Interviewer: The target is a bacterial four helix bundle protein, or possibly one domain of it, with this sequence: MSGFKRFEDIQAWQLGRELTRRVYEVTREGAFSRDFGLRDQIQRAAVSITSNIAEGFERRSPAEFARFLLIARGSSGEVRSQLYAALDLGYIDRETFDELSRLASRISGATGALAHHNRNRTGRVSEDESDLYLVPGTPYPTTE

The starting minibinder is: STKDKKNYLAVLKETKQDFKGIYEYYSSSEDLSEEEKEQAEKAYEEKKAYYSKAIKVVEKQIEEAEQ

Predicted structure:
């Protein structure tokens, strides 16, 4: 089986899309929507996850994909950090914080594993290798 | 709570380490231009400064809570 043909089929990208939707949902209401600084920072960090996964995938190079995946992982860590600020400021309740933190943690694990996988394939990669962008078929662990 | 602050500290340190790893991967790459490596260094220095400051703040908060 060759790797994924489209970035939309990558679970890490799908999780990033869901996180982005949830971040926009919580940042458009109440006091959070009026904190332009934190709102804009967390929104940009969430969008950066999917943008970097997609761009890295389209480069069609394991070395480049690995680099973009690590950037996406860093962005998921930024979301996790900013959720603590949102919780401390009372912009989100504990249940929302826990849900979004678990989602961001899953993204961190998925992007890290994919980056490691592709980094290990950055040696002499021939153009004939059909498994260049292979992604593990097993779901990443959840912390539910 | 103190548990939340310790978890936050762990996340901040992990995030800082991730950005350091990105920079190290870029700086060791043979297929990137010197300009690309310079941009990666500038980006990392910005993240390093931000997270180093945040880490110090949270460490102080934990220390004060445990006195």
């Amino acid at each position: 089986m060759s790797g994924f043909k489209r970035f939309e089929d990558i679970q890490a990208w799908q999780l990033g899309r869901e996180l982005t939707r949830r971040v926009y949902e919580v940042t458009r209401e109440g006091a959070f929507s009026r904190d332009f600084g934190l709102r804009d920072q967390i929104q940009r960090a969430a969008v950066s996850i999917t943008s970097n996964i997609a761009e890295g995938f389209e480069r069609r190079s394991p070395a480049e994909f690995a680099r973009f995946l690590l950037i996406a992982r860093g962005s998921s860590g930024e979301v996790r950090s900013q959720l603590y600020a949102a919780l401390d400021l009372g912009y989100i309740d504990r249940e929302t914080f826990d849900e979004l933190s678990r989602l961001a943690s899953r993204i961190s694990g998925a992007t890290g594993a994919l980056a490691h996988h592709n980094r290990n394939r950055t040696g002499r990669v021939s153009e004939d290798e059909s498994d260049l962008y292979l992604v593990p078929g097993t779901p990443y662990p959840t912390t539910e | 709570s103190t548990k939340d602050k310790k978890n936050y500290l762990a996340v901040l340190k992990e995030t800082k380490q991730d950005f350091k790893g990105i920079y190290e991967y870029y700086s060791s790459s043979e297929d990137l231009s010197e300009e690309e490596k310079e941009q990666a260094e500038k980006a990392y220095e910005e993240k390093k400064a931000y997270y180093s400051k945040a880490i110090k703040v949270v460490e102080k908060q934990i220390e004060e809570a445990e006195q």

Designer: All the structures and binding effects here are computed, and none is measured.

Interviewer: Binder G21, in the first helix, has no steady contact with the target. Is G21→N expected to enhance or reduce affinity?

Designer: It's expected to enhance it greatly, and this variant becomes the parent. The asparagine makes no steady contact either, so the interface doesn't explain the gain. Glycine's flexibility makes helices costly to form, and replacing it may steady the binding helix.

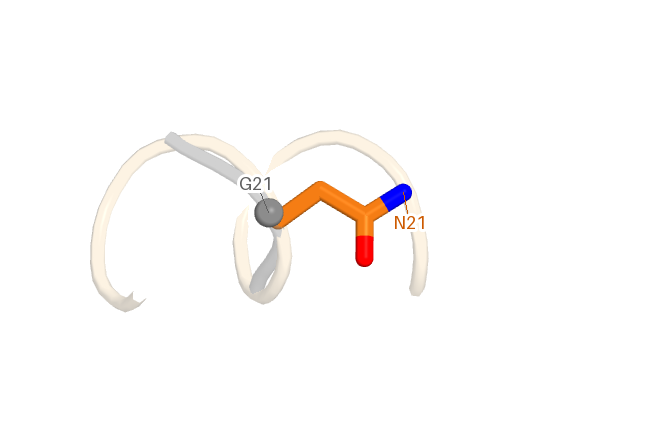
G21→N, with the old side chain gray and the new one orange; target residues are blue in close-ups, but none is near enough here. These views use one predicted model apiece and draw its polar contacts as dashes; some don't hold up in repeat predictions, and the text doesn't count them.

Interviewer: Binder N7, in the same helix, rests against target Y84. Is the N7→D variant predicted to bind more tightly than the parent?

Designer: No, predicted binding is essentially unchanged, so the parent stays. The aspartate only grazes Y84, which suggests that this contact contributes little.

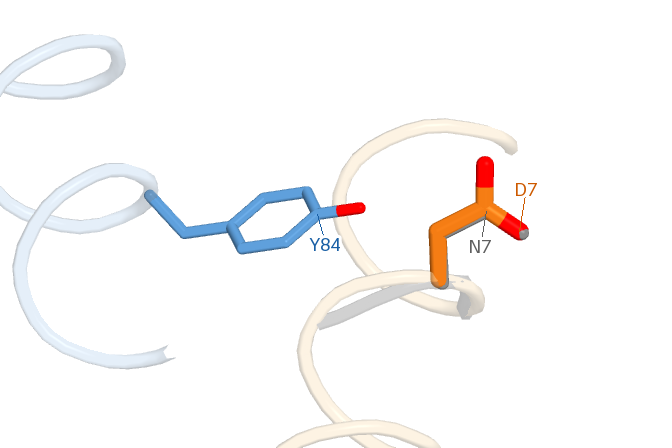
N7→D beside target Y84.

Interviewer: Y26, late in the binder's first helix, lies against target R67 and I71. Pick the word for predicted binding with Y26→F: stronger or weaker?

Designer: Weaker. The ring keeps both partners. Elsewhere, binder Y50 gains packing and a hydrogen bond with target Q41, while binder D18 loses its packing against target R73. These shifts don't clearly explain the cost of removing the hydroxyl.

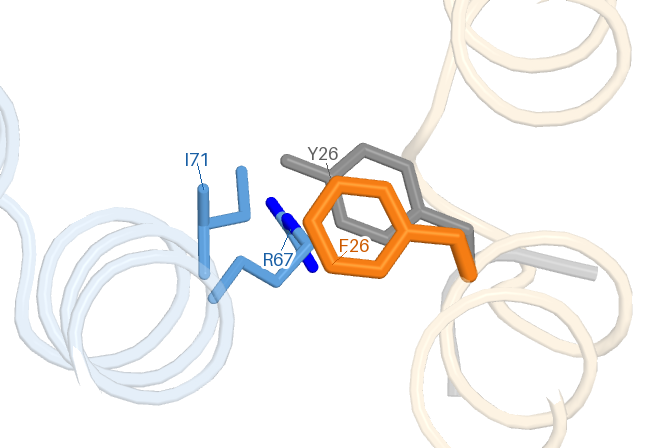
Y26→F with target R67 and I71.

Interviewer: Y51, in the binder's second helix, hydrogen-bonds to target E78. Is predicted binding impaired by Y51→F?

Designer: No, it's preserved, and we keep the same parent. Phenylalanine can't make that hydrogen bond, but it still leans on E78, so the hydroxyl looks dispensable.

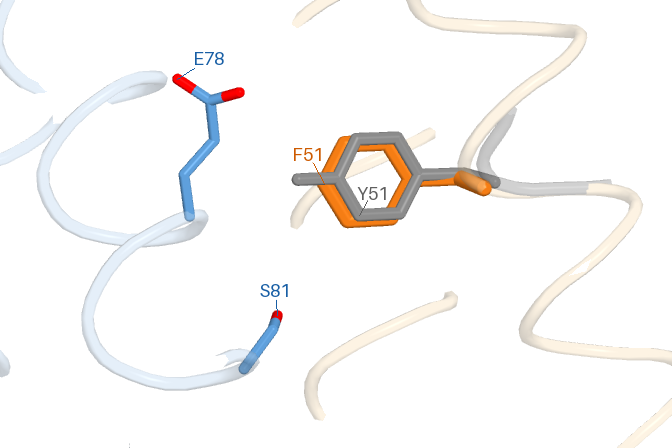
Y51→F with target E78 and S81.

Interviewer: Now N7→D, Y8→S and A54→L come together. Binder N7 touches target Y84, binder Y8 touches target S81 and Y84, and A54, in the binder's second helix, has no steady target contact. How's predicted binding affected?

Designer: Negatively, by a large margin. D7 and S8 both touch Y84, but the S81 contact goes, and L54 has no steady partner on the target. Farther off, binder Y25 loses target A66, and binder L32 loses target R67. The leucine might crowd the binder's own helices, but this variant can't separate the causes.

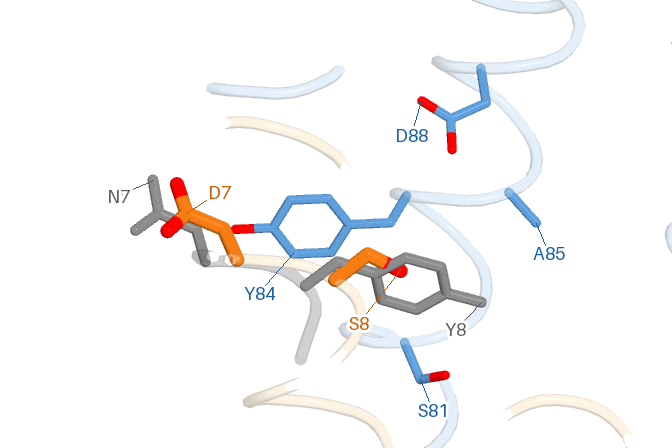
Y8→S and N7→D with target S81, Y84, A85 and D88.

Interviewer: D4, near the start of the binder's first helix, forms a salt bridge with target R94. Should we expect D4→Q to raise or lower affinity?

Designer: To lower it. The glutamine touches target Y84 and hydrogen-bonds to target D88 and R94, but it has no charge. Those neutral contacts apparently don't make up for a carboxylate paired with arginine.

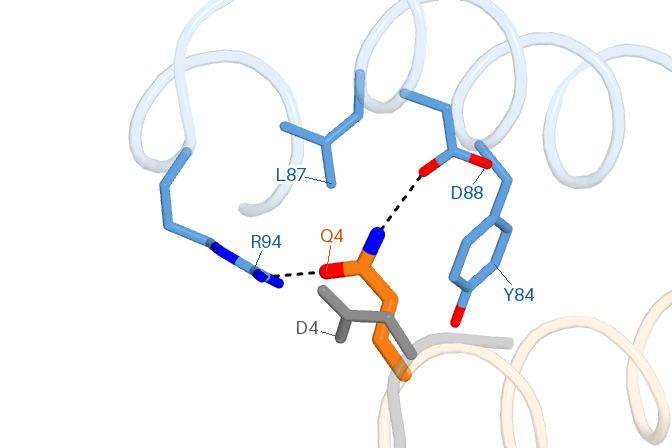
D4→Q with target Y84, L87, D88 and R94.

Interviewer: L32, in the loop between the binder's helices, sits against target R67. Does the L32→F variant bind more tightly in the predictions?

Designer: No, its predicted binding is weaker. F32 still meets R67, and binder Y26 gains a hydrogen bond to that arginine, but binder S29 loses its own. Binder Y26 also parts from target I71, and binder N7 from target Y84. The larger ring probably nudges the binder out of a better fit.

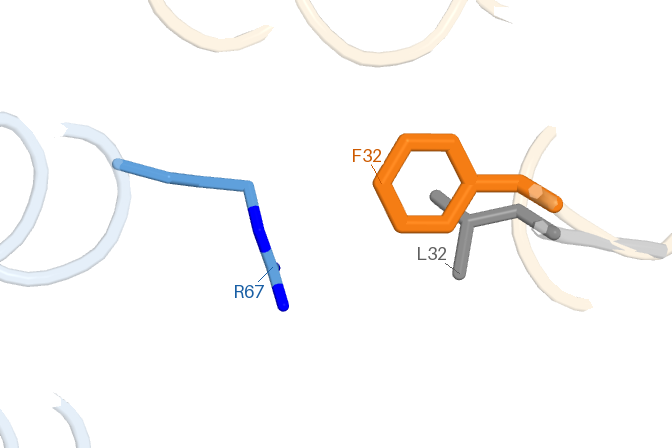
L32→F near target R67, with the old binder laid onto the new pose.

Interviewer: Take N7→D, Y25→A and Y26→F together. Binder N7 touches target Y84. In the same helix, Y25 spans target A66, R67, L70 and R119, and Y26 meets target R67 and I71. Is predicted binding stronger or weaker?

Designer: Stronger, and all these substitutions join G21→N in the new parent. D7 just brushes Y84, A25 touches only R67, and F26 keeps R67 and I71. On their own, N7→D is neutral and Y26→F unfavorable, which points to Y25→A or to the combination, though Y25→A isn't isolated. Removing a bulky ring may let this end of the helix settle better, even with fewer contacts.

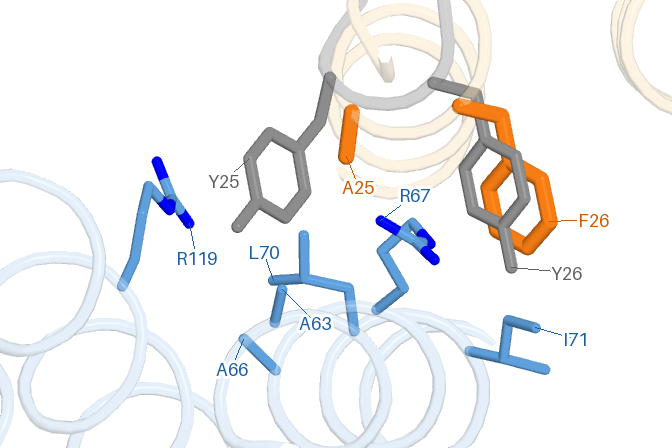
Y25→A and Y26→F with target A63, A66, R67, L70, I71 and R119.

Interviewer: V11, in the binder's first helix, nestles against target R80 and S81. Does V11→Y impair predicted binding?

Designer: Yes, severely. The variant has no reliably predicted position on the target, so I can't assign it new contacts. Valine is compact, and the likely problem is that a tyrosine ring can't fit where the two helices run close together.

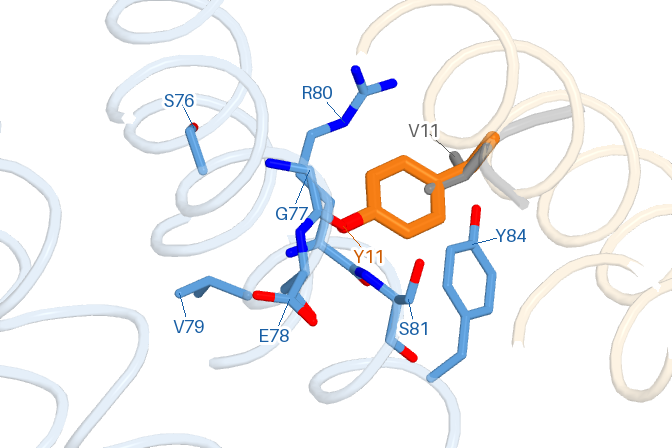
V11→Y laid onto the parent's pose, with target S76 through S81 and Y84.

Interviewer: Back in the binder's loop, L32 lies against target R67. What's the predicted effect of L32→A?

Designer: Positive, and the substitution is carried into the parent. Alanine hardly reaches R67, but binder S29 now packs against it. Binder E36 gains a salt bridge with target R59, although it also comes near the like-charged target E64. Given the phenylalanine result, I infer that less bulk here lets the loop and the nearby second helix approach more comfortably.

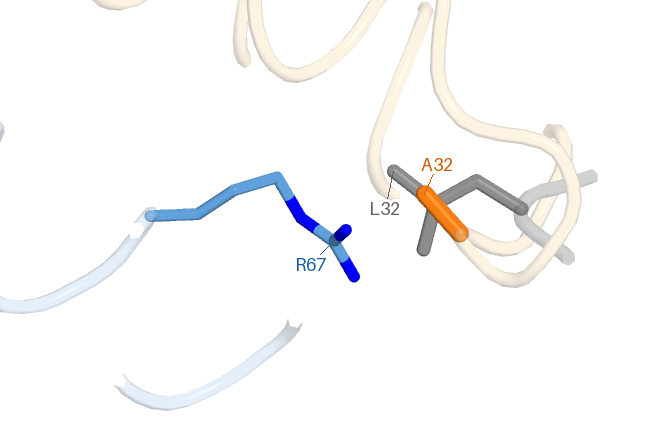
L32→A beside target R67.

Interviewer: D18, midway along the binder's first helix, touches target R73 and forms a salt bridge with it. Is D18→L expected to be affinity-enhancing or affinity-reducing?

Designer: It's expected to be neither, so it isn't kept. Leucine lies against target R73 and G74. Binder V11 gains contact with target Y84, and binder T15 a hydrogen bond to target S81. Meanwhile, binder E14 loses its salt bridge to R73, and binder Y51 its hydrogen bond to target E78. Nonpolar packing may roughly offset the lost charge pairing.

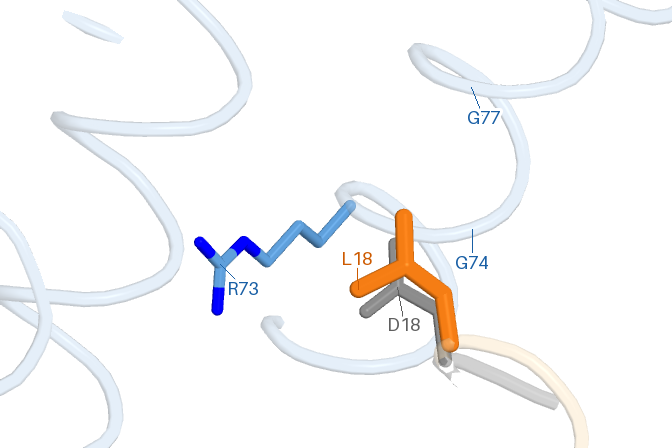
D18→L with target R73, G74 and G77.

Interviewer: E30, in the binder's loop, has no steady target contact. Is the E30→D variant predicted to bind more tightly than the parent?

Designer: No, about equally, and the parent stands. The shorter acid finds no steady partner either. Binder S29 loses its hydrogen bond to target R67, which suggests that bond isn't essential.

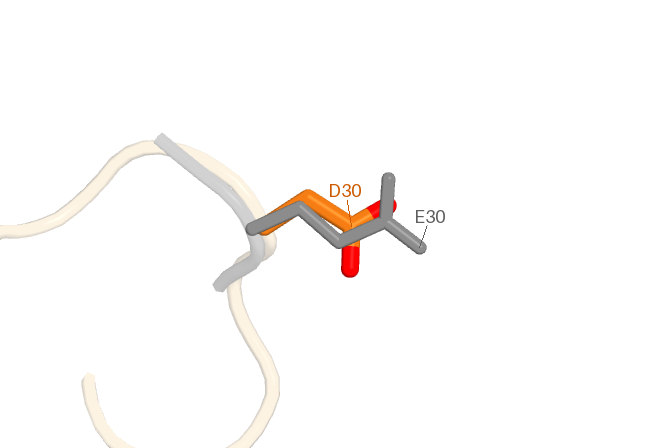
E30→D, with no target residue close enough to be drawn.

Interviewer: What about Y8→S alone, where the binder's tyrosine covers target S81 and Y84? Is predicted binding stronger or weaker?

Designer: Neither, so the parent keeps its tyrosine. Serine holds on to Y84 and gives up S81, and the ring seems unnecessary. Since this variant also carries D7, suspicion for the earlier large loss falls on A54→L. The parents differ, though, so that remains an inference.

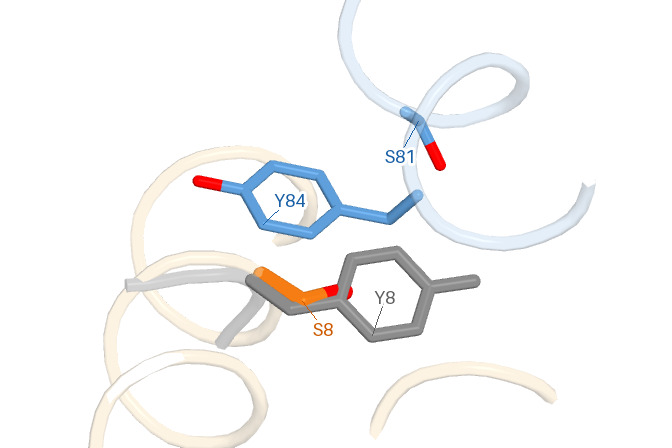
Y8→S with target S81 and Y84.

Interviewer: F19, in the binder's first helix, rests on target G74 and E78. Is predicted binding impaired by F19→H?

Designer: Yes, it's impaired. Histidine still touches G74 and now hydrogen-bonds to E78, while binder Y51 loses its bond to that glutamate. Binder E36 also moves away from target E64. Glycine leaves the target's helix surface exposed, and a large nonpolar ring probably covers it better than a smaller, polar one.

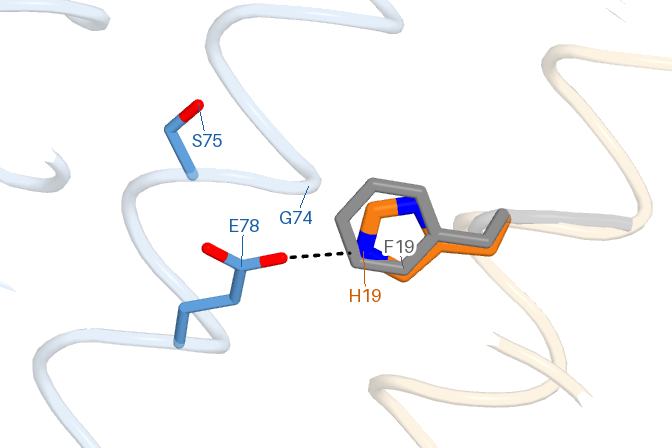
F19→H with target G74, S75 and E78.

Interviewer: E24, also in the binder's first helix, makes no steady contact with the target. How's predicted binding affected by E24→L?

Designer: It isn't, really, and the substitution is left behind. Leucine stays clear of the target too, which is probably why the change in chemistry matters so little. Binder Y51's hydrogen bond to target E78 disappears without evident cost.

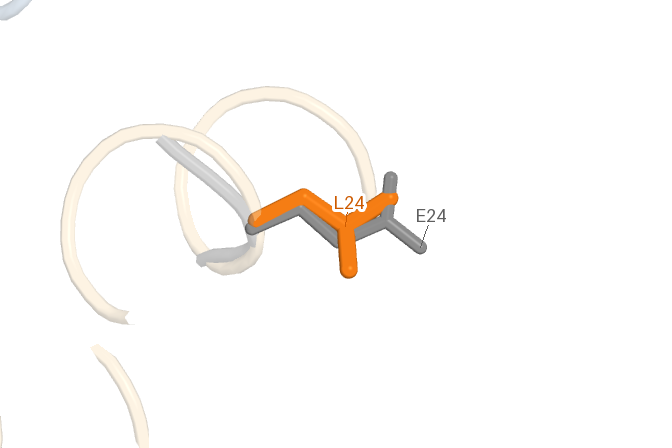
E24→L, with no target residue within drawing range.

Interviewer: Consider E30→D, Y51→F and E63→A together. Binder Y51 hydrogen-bonds to target E78, while E30 in the binder's loop and E63 in its second helix have no steady target contacts. Is the set expected to enhance or reduce affinity?

Designer: It's expected to do neither, so none is adopted. D30 and A63 remain off the interface, and F51 only skims target E78 and S81. That agrees with the neutral results for E30→D and Y51→F separately.

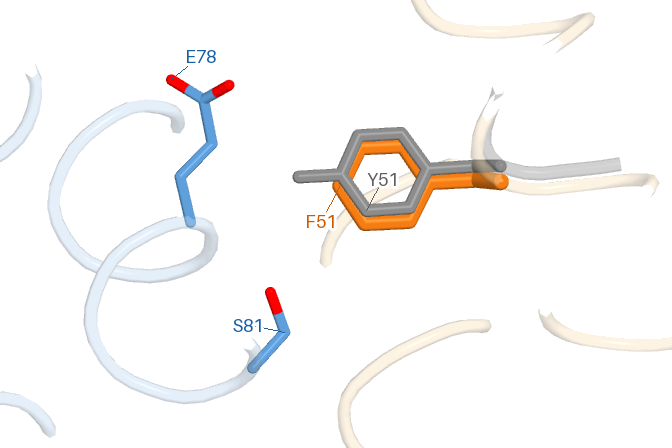
Y51→F with target E78 and S81.

Interviewer: S29, in the binder's loop, both touches target R67 and hydrogen-bonds to it. Is binding predicted to be tighter with S29→A?

Designer: No, it's essentially unchanged, as is the parent. Alanine keeps the packing without the hydrogen bond, and binder E36 is no longer close to target E64. A small side chain seems sufficient here, perhaps because an exposed hydrogen bond gains little over bonding to water.

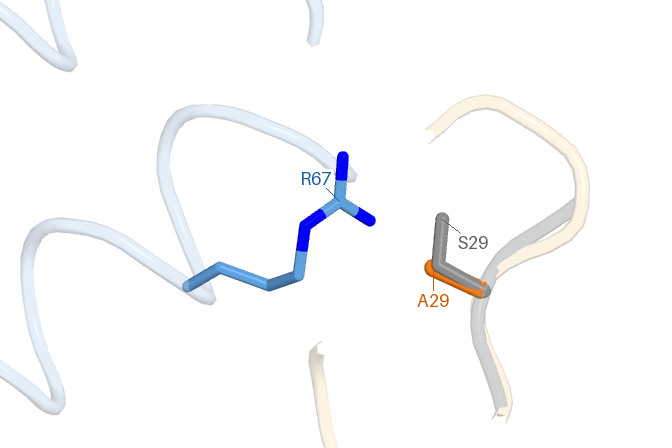
S29→A beside target R67.

Interviewer: I22, in the binder's first helix, sits against target L70 and I71. Is the I22→V variant's predicted binding stronger or weaker?

Designer: About equal, so isoleucine stays. Valine reaches both of those residues, though binder Y51 again loses its bond to target E78. This hydrophobic patch appears to accept either branched side chain.

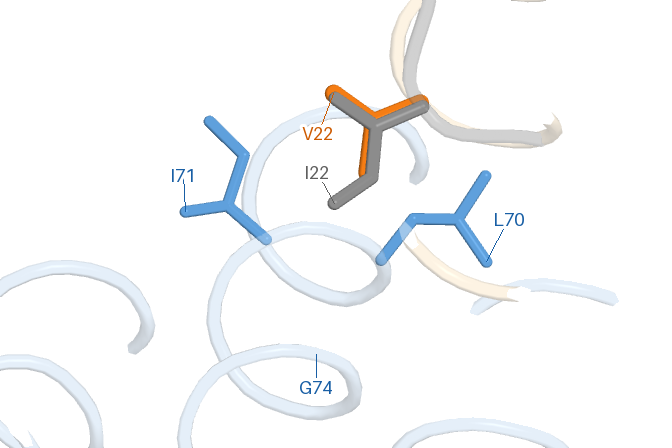
I22→V with target L70, I71 and G74.

Interviewer: Now T15→M, D18→N and K47→R. Binder T15 lies against target G77 and E78 and hydrogen-bonds to the G77 backbone. Binder D18 has its packing and salt bridge with target R73, and K47, in the binder's second helix, forms a salt bridge with E78. Is predicted binding impaired?

Designer: Yes, heavily. M15 touches target G74 and G77 but lacks the backbone hydrogen bond. N18 makes only glancing contact with target L70, R73 and G74, and R47 keeps the salt bridge. Binder S29 loses its packing against target R67, and binder Y51 its bond to E78. Because leucine is tolerated at 18 and arginine preserves the charge at 47, I suspect the long methionine fits poorly in threonine's place, but no variant isolates it.

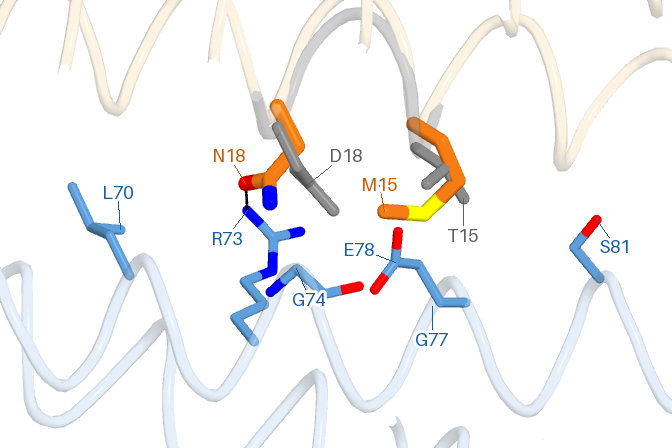
T15→M and D18→N with target L70, R73, G74, G77, E78 and S81.

Interviewer: Which design comes out best overall?

Designer: The parent carrying N7→D, G21→N, Y25→A, Y26→F and L32→A. It has a confidently modelled interface and is predicted to bind far better than the start. Its sequence is: STKDKKDYLAVLKETKQDFKNIYEAFSSSEDASEEEKEQAEKAYEEKKAYYSKAIKVVEKQIEEAEQ

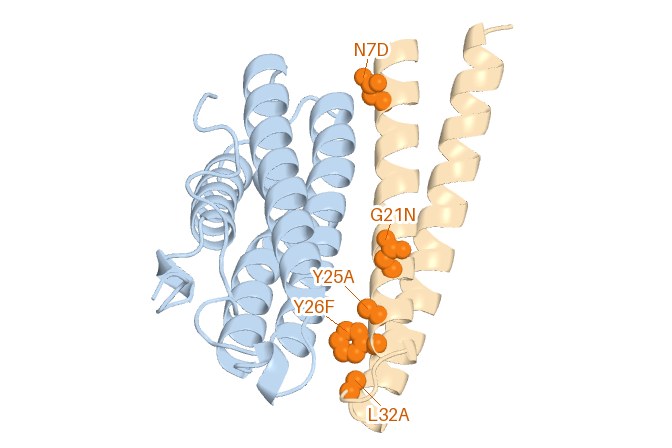
The whole final complex, with the target pale blue, the binder pale orange and side chains that differ from the start as orange spheres.

Interviewer: So what does this target want from a binder?

Designer: The predictions favor a steady helix lying close along the target's surface from R67 to Y84. On the binder, that means a compact residue at 11 against target R80 and S81, and a nonpolar ring at 19 over target G74 and E78. Position 22 takes a branched hydrophobic residue against target L70 and I71. Threonine at 15, bonded to the target's G77 backbone, is probably worth keeping.

Around that core, they favor an acid at binder position 4 for target R94. The best design also pairs binder E14 with target R73 and R80, binder D31 with target R67, binder E36 with target R59, and binder K47 with target E78, though none of those positions is varied alone. Near target R67, they favor alanine at binder position 32, and alanine at 25 in company with F26. The binder's ring at 8, charge at 18 and hydroxyls at 29 and 51 each look optional.

They argue against glycine at binder position 21, bulky rings at 11 or 32, histidine at 19 and glutamine at 4, and more tentatively against large residues at 15 and 54. On this surface, fit appears to count for more than added contacts.